# A nanobody against a DUF2218 domain-containing protein

The target was a DUF2218 domain-containing protein from Alphaproteobacteria.

Target sequence: MPASVARVAMEQPRRYLGQLCRHFAHRLPVTLAETSGSIAFPAGTCALAAEGDVLALRIEAADPAALPGLEDVVARHLLRFAFRDPPEVSWAREAG

Starting nanobody, numbered sequentially along the chain: EVQLVESGGGLVQAGGSLRLSCVASGIITNNNLLAWYRQPPGNERDWVATILGGGTIYADSVKGRFTVSRDNAKNTLYLQMNSLEPEDTATYYCWDDDREIWGQGTLVTVSS

In silico complex, binder last:
């Protein structure tokens, strides 16, 4: 499965994991647990995990052409929520 | 300032069809997450469908009967509603997730 991953160093990764999940839950299927979550976009899924001072993001899509758009949607929402101290988000593609 | 304007609502008999439009006053692209919601009389606003890129997701209650599409050249989002049931009666709203704005709504009434 084509995938893209980002490990985002930031304060309060659990807070932003929850904020992302609750935001999208109004219009997409979402699961949310204490330190993890998932968001089902039309063209792929984003798994989220809060691991210490890191928000770990993993996007999977059957069509790799969908990855850039999904990366952008997730990153721009995270950056909007973390506007006071925006983290650096760098995506790395995994061979699918 | 971008605004969304819905249209196409009205009175229709059960089993009938309507097509709703949502025109944005600004540019929309395939990378914009857009959605349709509805608010039945006396109830909360419920999610109906989401479109992002070439993909769509629908609420179970409308799957197979409703279709979302967009025409980016016209900055317009559409909702084609077929096989309408009285339970589909609601005010329908479009939502632009990136701008966090609602349209004003268009009323759909489905008579039995």

All structures here were computed, and every effect on binding is a judgment drawn from a predicted interface rather than a measurement.

## CDR1, CDR2 and the target's loops

The first step, L33I+T50S+I57V, ranked worse than its parent, the starting nanobody. I33 still lay against the target's F24 and R27, and V57 against its P29 and P42. S50 kept the hydrogen bond to the target's R27 backbone but, lacking threonine's methyl, lost L28. The binder's D97 also stopped packing against target H23, and new packing elsewhere apparently did not compensate.

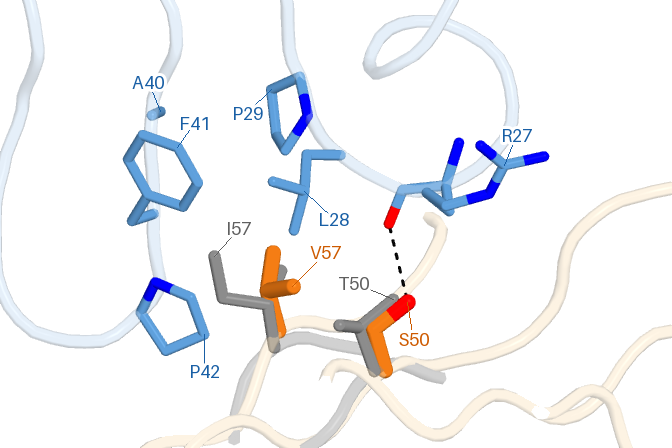
I57V and T50S near target R27, L28, P29 and P42, with old side chains gray, new ones orange and target residues blue. The close-ups each come from a single predicted structure, whose polar contacts are dashed; the text goes by what most predictions agree on, which may be fewer bonds.

N31D+I57N was predicted to impair binding severely, and no reliable pose emerged. In CDR1, N31 had hydrogen-bonded to the target's D72, which an aspartate would probably repel. In CDR2, asparagine would offer the target's prolines a polar amide in place of a hydrocarbon.

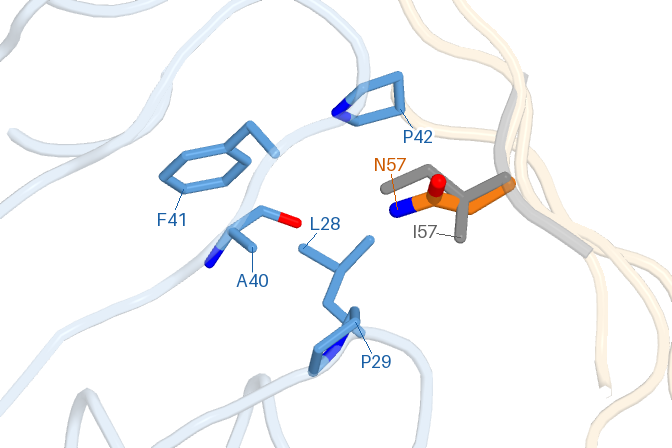
I57N beside target P29 and P42.

L33I+L52T ranked far worse, with the nanobody's placement uncertain. L52 in CDR2 had covered the target's P42 and V73, a nonpolar patch that a shorter, polar threonine may fill poorly. I33 had held its contacts in the first step, which cast some suspicion on L52T.

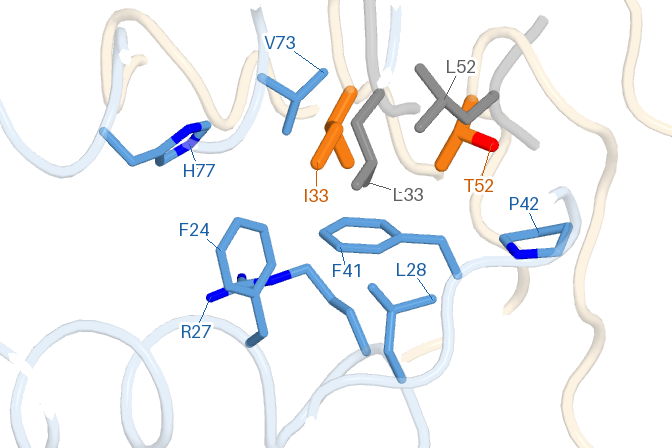
L33I and L52T among target F24, R27, P42 and V73.

Predicted binding was much weaker for N31D+L33I+T50E, again without a dependable model. Besides putting an acid near the target's D72, this step replaced the compact T50 with a long, charged side chain. Glutamate seems ill suited to bonding with the target's R27 backbone while lying against L28.

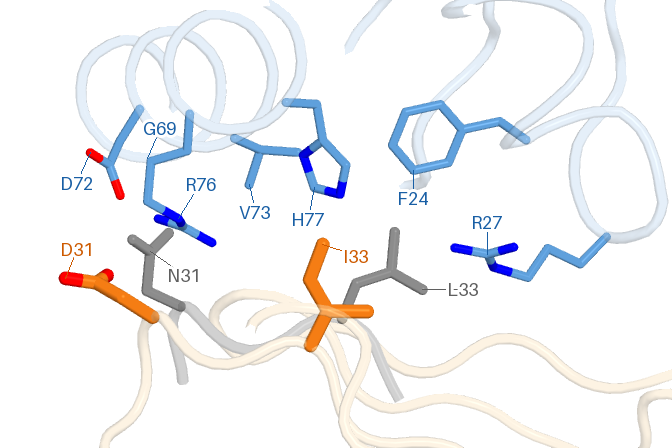
N31D and L33I with target F24, R27, D72 and R76.

## CDR3 and the target's basic residues

L33I+L52G+D97T was predicted to be highly damaging and gave no trustworthy pose. The binder's D97 had hydrogen-bonded to the target's H23 and H77 and formed a salt bridge with R27. Threonine cannot supply that charge, and glycine removed the side chain covering target P42 and V73, so either loss could have mattered.

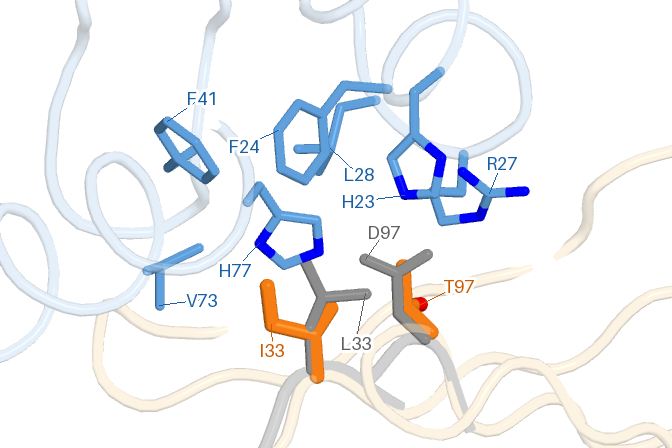
D97T and L33I, overlaid on the earlier pose, with target H23, F24, R27 and H77.

L33T+D98Y ranked far below the parent and could not be placed with confidence. The binder's D98 had paired with the target's R76 and made a backbone hydrogen bond with R80. Tyrosine gave up the charge, while threonine offered less nonpolar surface to target F24.

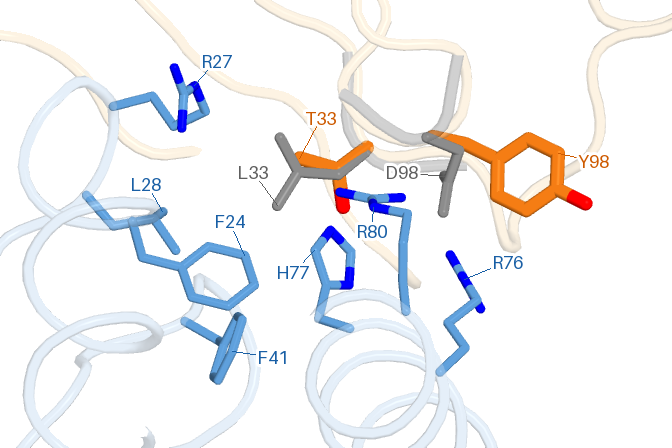
L33T and D98Y, overlaid on the earlier pose, with target F24, R27, R76 and R80.

## CDR2 around target P42, and the CDR3 acids

G55R+I57V was predicted to improve binding and became the parent. G55 had only grazed the target's P42, whereas R55 packed against both P42 and A43. V57 kept P42 but slipped off P29. The added coverage at 55 is a plausible explanation, though the swaps were not tested separately.

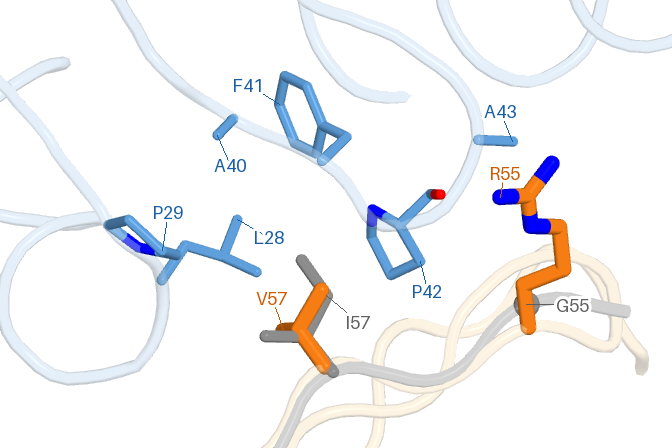
G55R and I57V by target P29, P42 and A43.

T50I+L52F ranked much worse, leaving the binding mode unresolved. Isoleucine lacks the hydroxyl that T50 could offer the target's R27 backbone. Phenylalanine may also have been too bulky where L52 now fitted against target F41, P42 and V73.

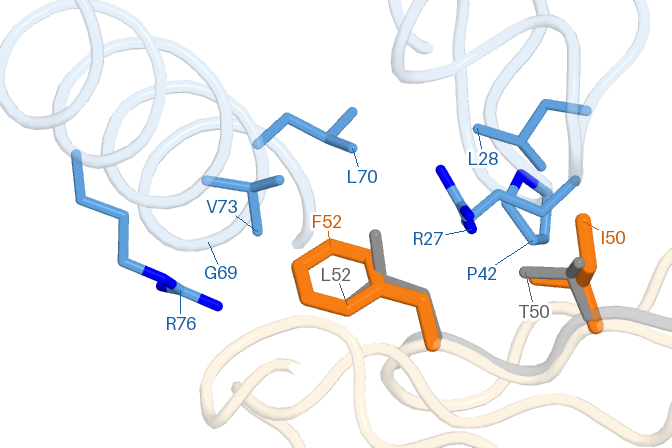
T50I and L52F, overlaid on the earlier pose, with target R27, L28, P42 and V73.

L52A+D97F+D98Y was predicted to weaken binding greatly, and no convincing complex formed. Aromatic rings replaced the aspartates that had paired with the target's R27 and R76, and alanine cut back the nonpolar contact at 52. Any of these could have been responsible.

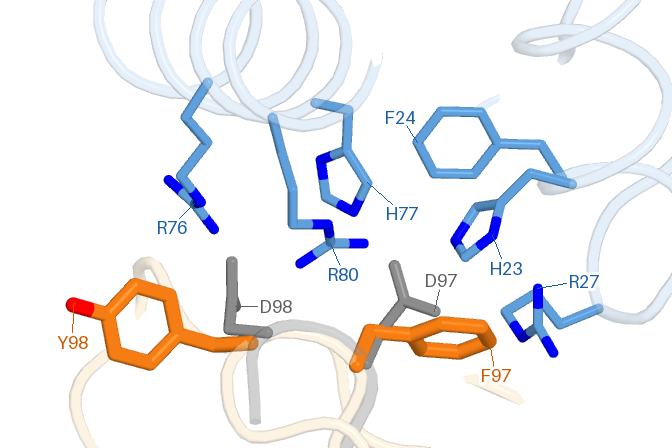
D97F and D98Y, overlaid on the earlier pose, with target H23, R27, R76 and R80.

L52F+D98E also ranked far worse, although this variant kept a pose. F52 left the target's F41 and reached G69 and L70. E98 formed salt bridges with target R76 and R80 but lost the backbone hydrogen bond, and the binder's E100 no longer packed against R80. The contacts do not readily explain so large a drop.

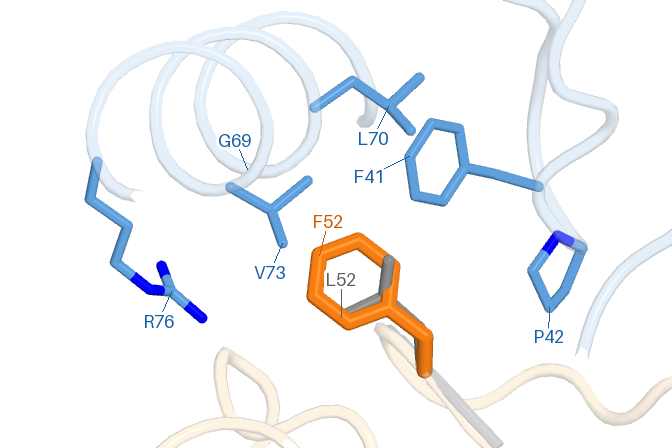
L52F among target F41, P42, G69, L70 and V73.

## Positions 30 to 32 and the turn of CDR2

N32S+R55P was predicted to be advantageous and was carried forward. S32, like the asparagine, merely brushed the target's R76, and P55 packed against P42 and A43 as arginine had. The binder's N31 gained target G69, while its E100 lost packing with R80. These shifts say little about the gain, but position 55 evidently needed no positive charge.

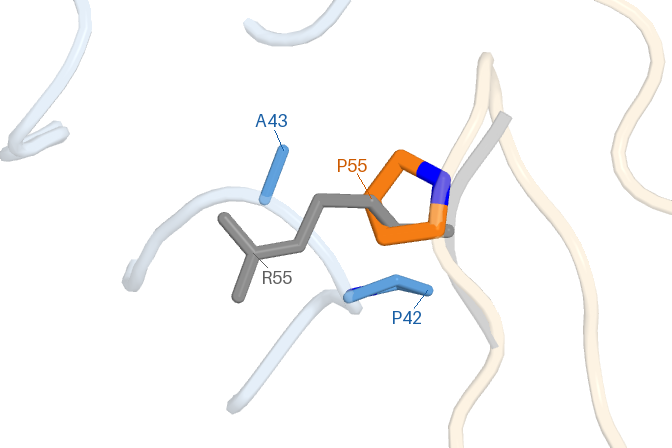
R55P next to target P42 and A43.

Predicted binding fell sharply with N30D+N31D+P55G. Position 30 had no consistent target contact in either form. D31 kept the backbone hydrogen bond with the target's R76, but its bond to D72 gave way to a close approach of like charges. G55 lost most of the packing on target P42 and A43. Repulsion and lost coverage probably both contributed.

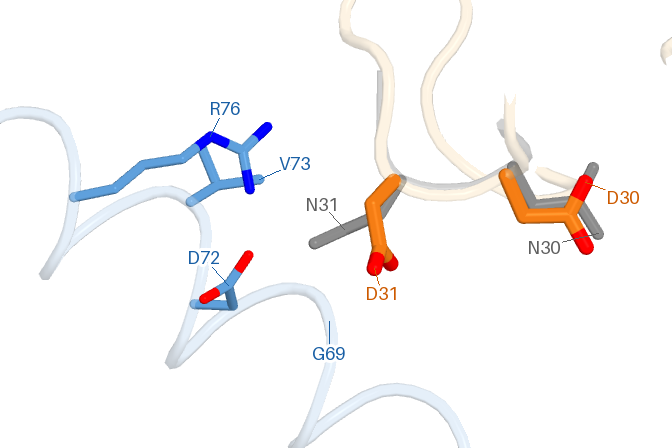
N30D and N31D near target G69, D72 and R76.

P55Y+V57L ranked far worse. Y55 kept the target's P42 and A43, reached A66 and hydrogen-bonded to D63. However, L57 lacked the contact with target P29 that V57 made in this parent, and the binder's L52 lost F41. The extra contacts may have come at the expense of CDR2's fit.

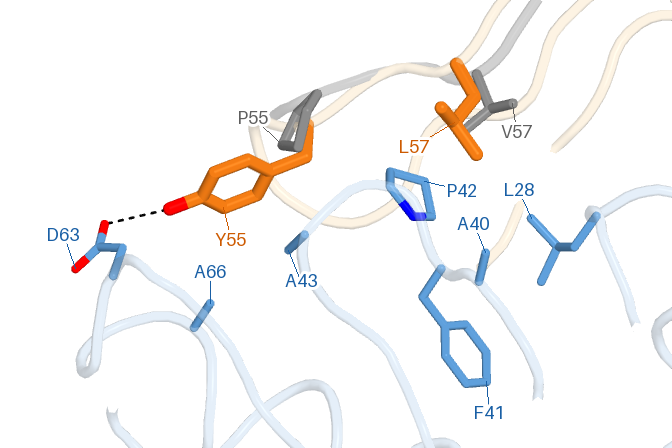
P55Y and V57L with target P42, A43, D63 and A66.

## Contacts with the target's helices and adjoining loops

T50S+D97S was predicted to be very damaging, with no credible pose. S50 had preserved its hydrogen bond in the first step, though that variant also ranked lower. S97 may have been the greater liability, being uncharged and probably too short to link the target's H23, R27 and H77.

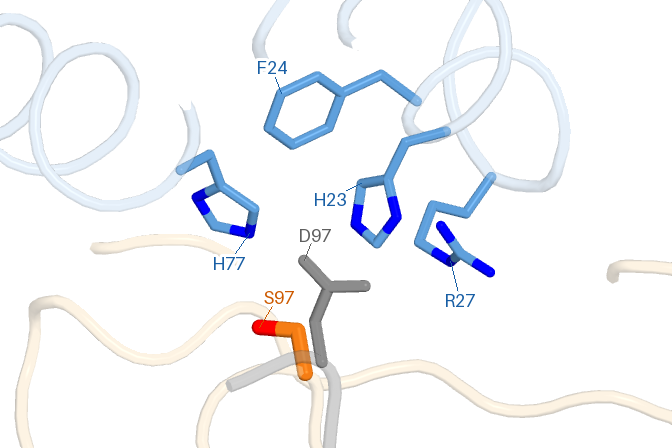
D97S, overlaid on the earlier pose, with target H23, R27 and H77.

P55R+D98S ranked much worse and could not be docked reliably. Arginine at 55 had served in an earlier parent, so the likelier cause was D98S, which removed the charge paired with the target's R76.

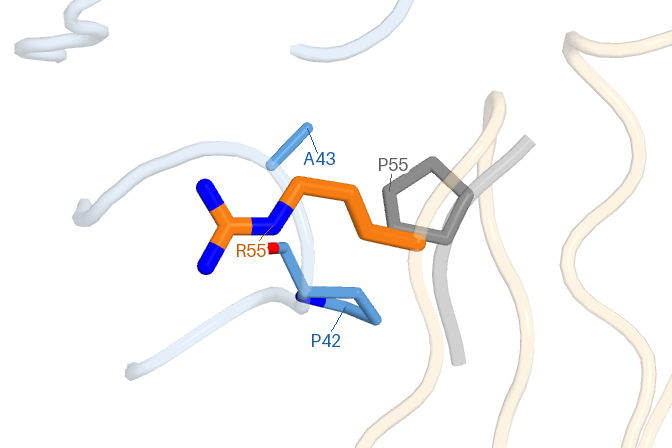
P55R alongside target P42 and A43.

S32T+P55R+V57I was predicted to strengthen binding and replaced the parent. T32 still only skimmed the target's R76, and R55 covered P42 and A43. I57 added target L28 to P29 and P42, suggesting a fuller nonpolar fit. The binder's N31 and D97 gained hydrogen bonds involving backbone atoms, with target G69 and R80 respectively, while framework W47 lost its bond to the target's R27 backbone. No single swap can be credited.

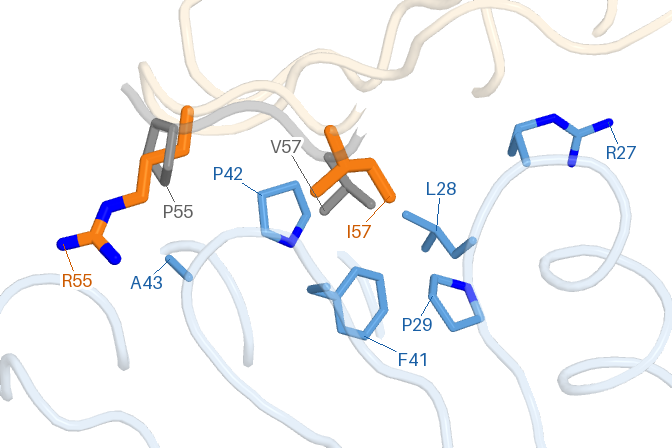
V57I and P55R against target L28, P29, P42 and A43.

N31S+L33F+E100N was predicted to impair binding heavily and yielded no settled pose. Serine may be too short for N31's bonds to the target's G69 and D72, and phenylalanine may crowd F24 and R27. Asparagine could not maintain E100's salt bridge with target R80.

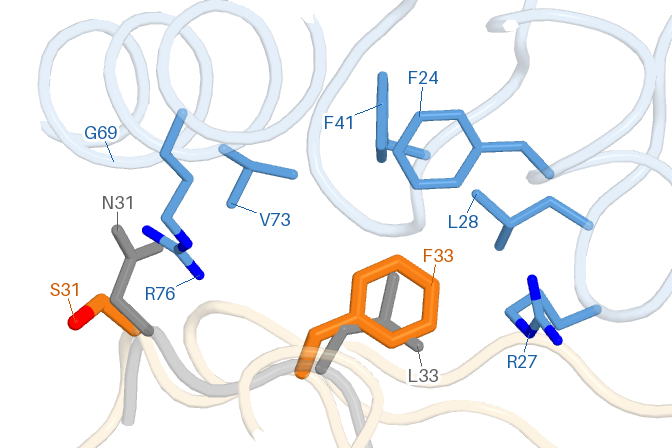
N31S and L33F with target F24, R27, G69 and R76.

## What the target favors

The best design came from S32T+P55R+V57I. It had a confidently predicted interface and ranked far better than the start, from which it differed only by N32T+G55R.

Its sequence: EVQLVESGGGLVQAGGSLRLSCVASGIITNNTLLAWYRQPPGNERDWVATILGGRTIYADSVKGRFTVSRDNAKNTLYLQMNSLEPEDTATYYCWDDDREIWGQGTLVTVSS

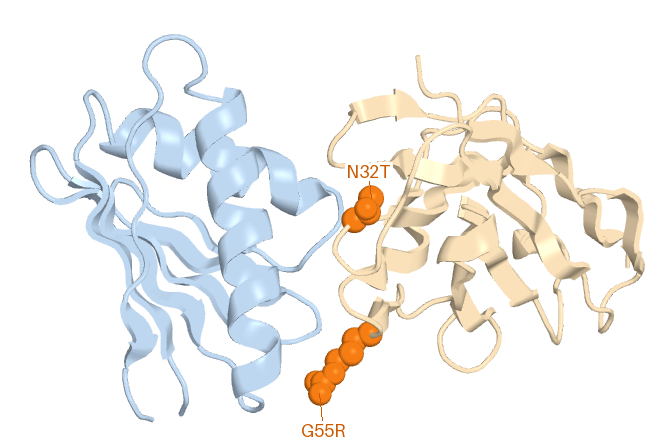
The final complex, with the target pale blue, the binder pale orange and side chains that differ from the start as orange spheres.

The predictions favor an acidic CDR3: D97 for the target's H23, R27 and H77, D98 for R76, and E100 for R80. Target R27 was also surrounded by the binder's L33 and T50, and by Y37, W47 and W95, which were never varied.

Along the target's nonpolar loops, they favor a small hydroxyl side chain, threonine, at binder position 50, leucine at 52, and isoleucine or valine at 57. Position 55 did well with arginine or proline covering target P42 and A43. In CDR1, they favor leucine at 33 against target F24 and a neutral amide at 31 facing D72, while 32 had little direct role.

Because the swaps always came in groups, each preference is an inference. Within that limit, the predictions argue against an acid near target D72, against neutralizing the CDR3 acids, and against shrinking or enlarging the binder's L52.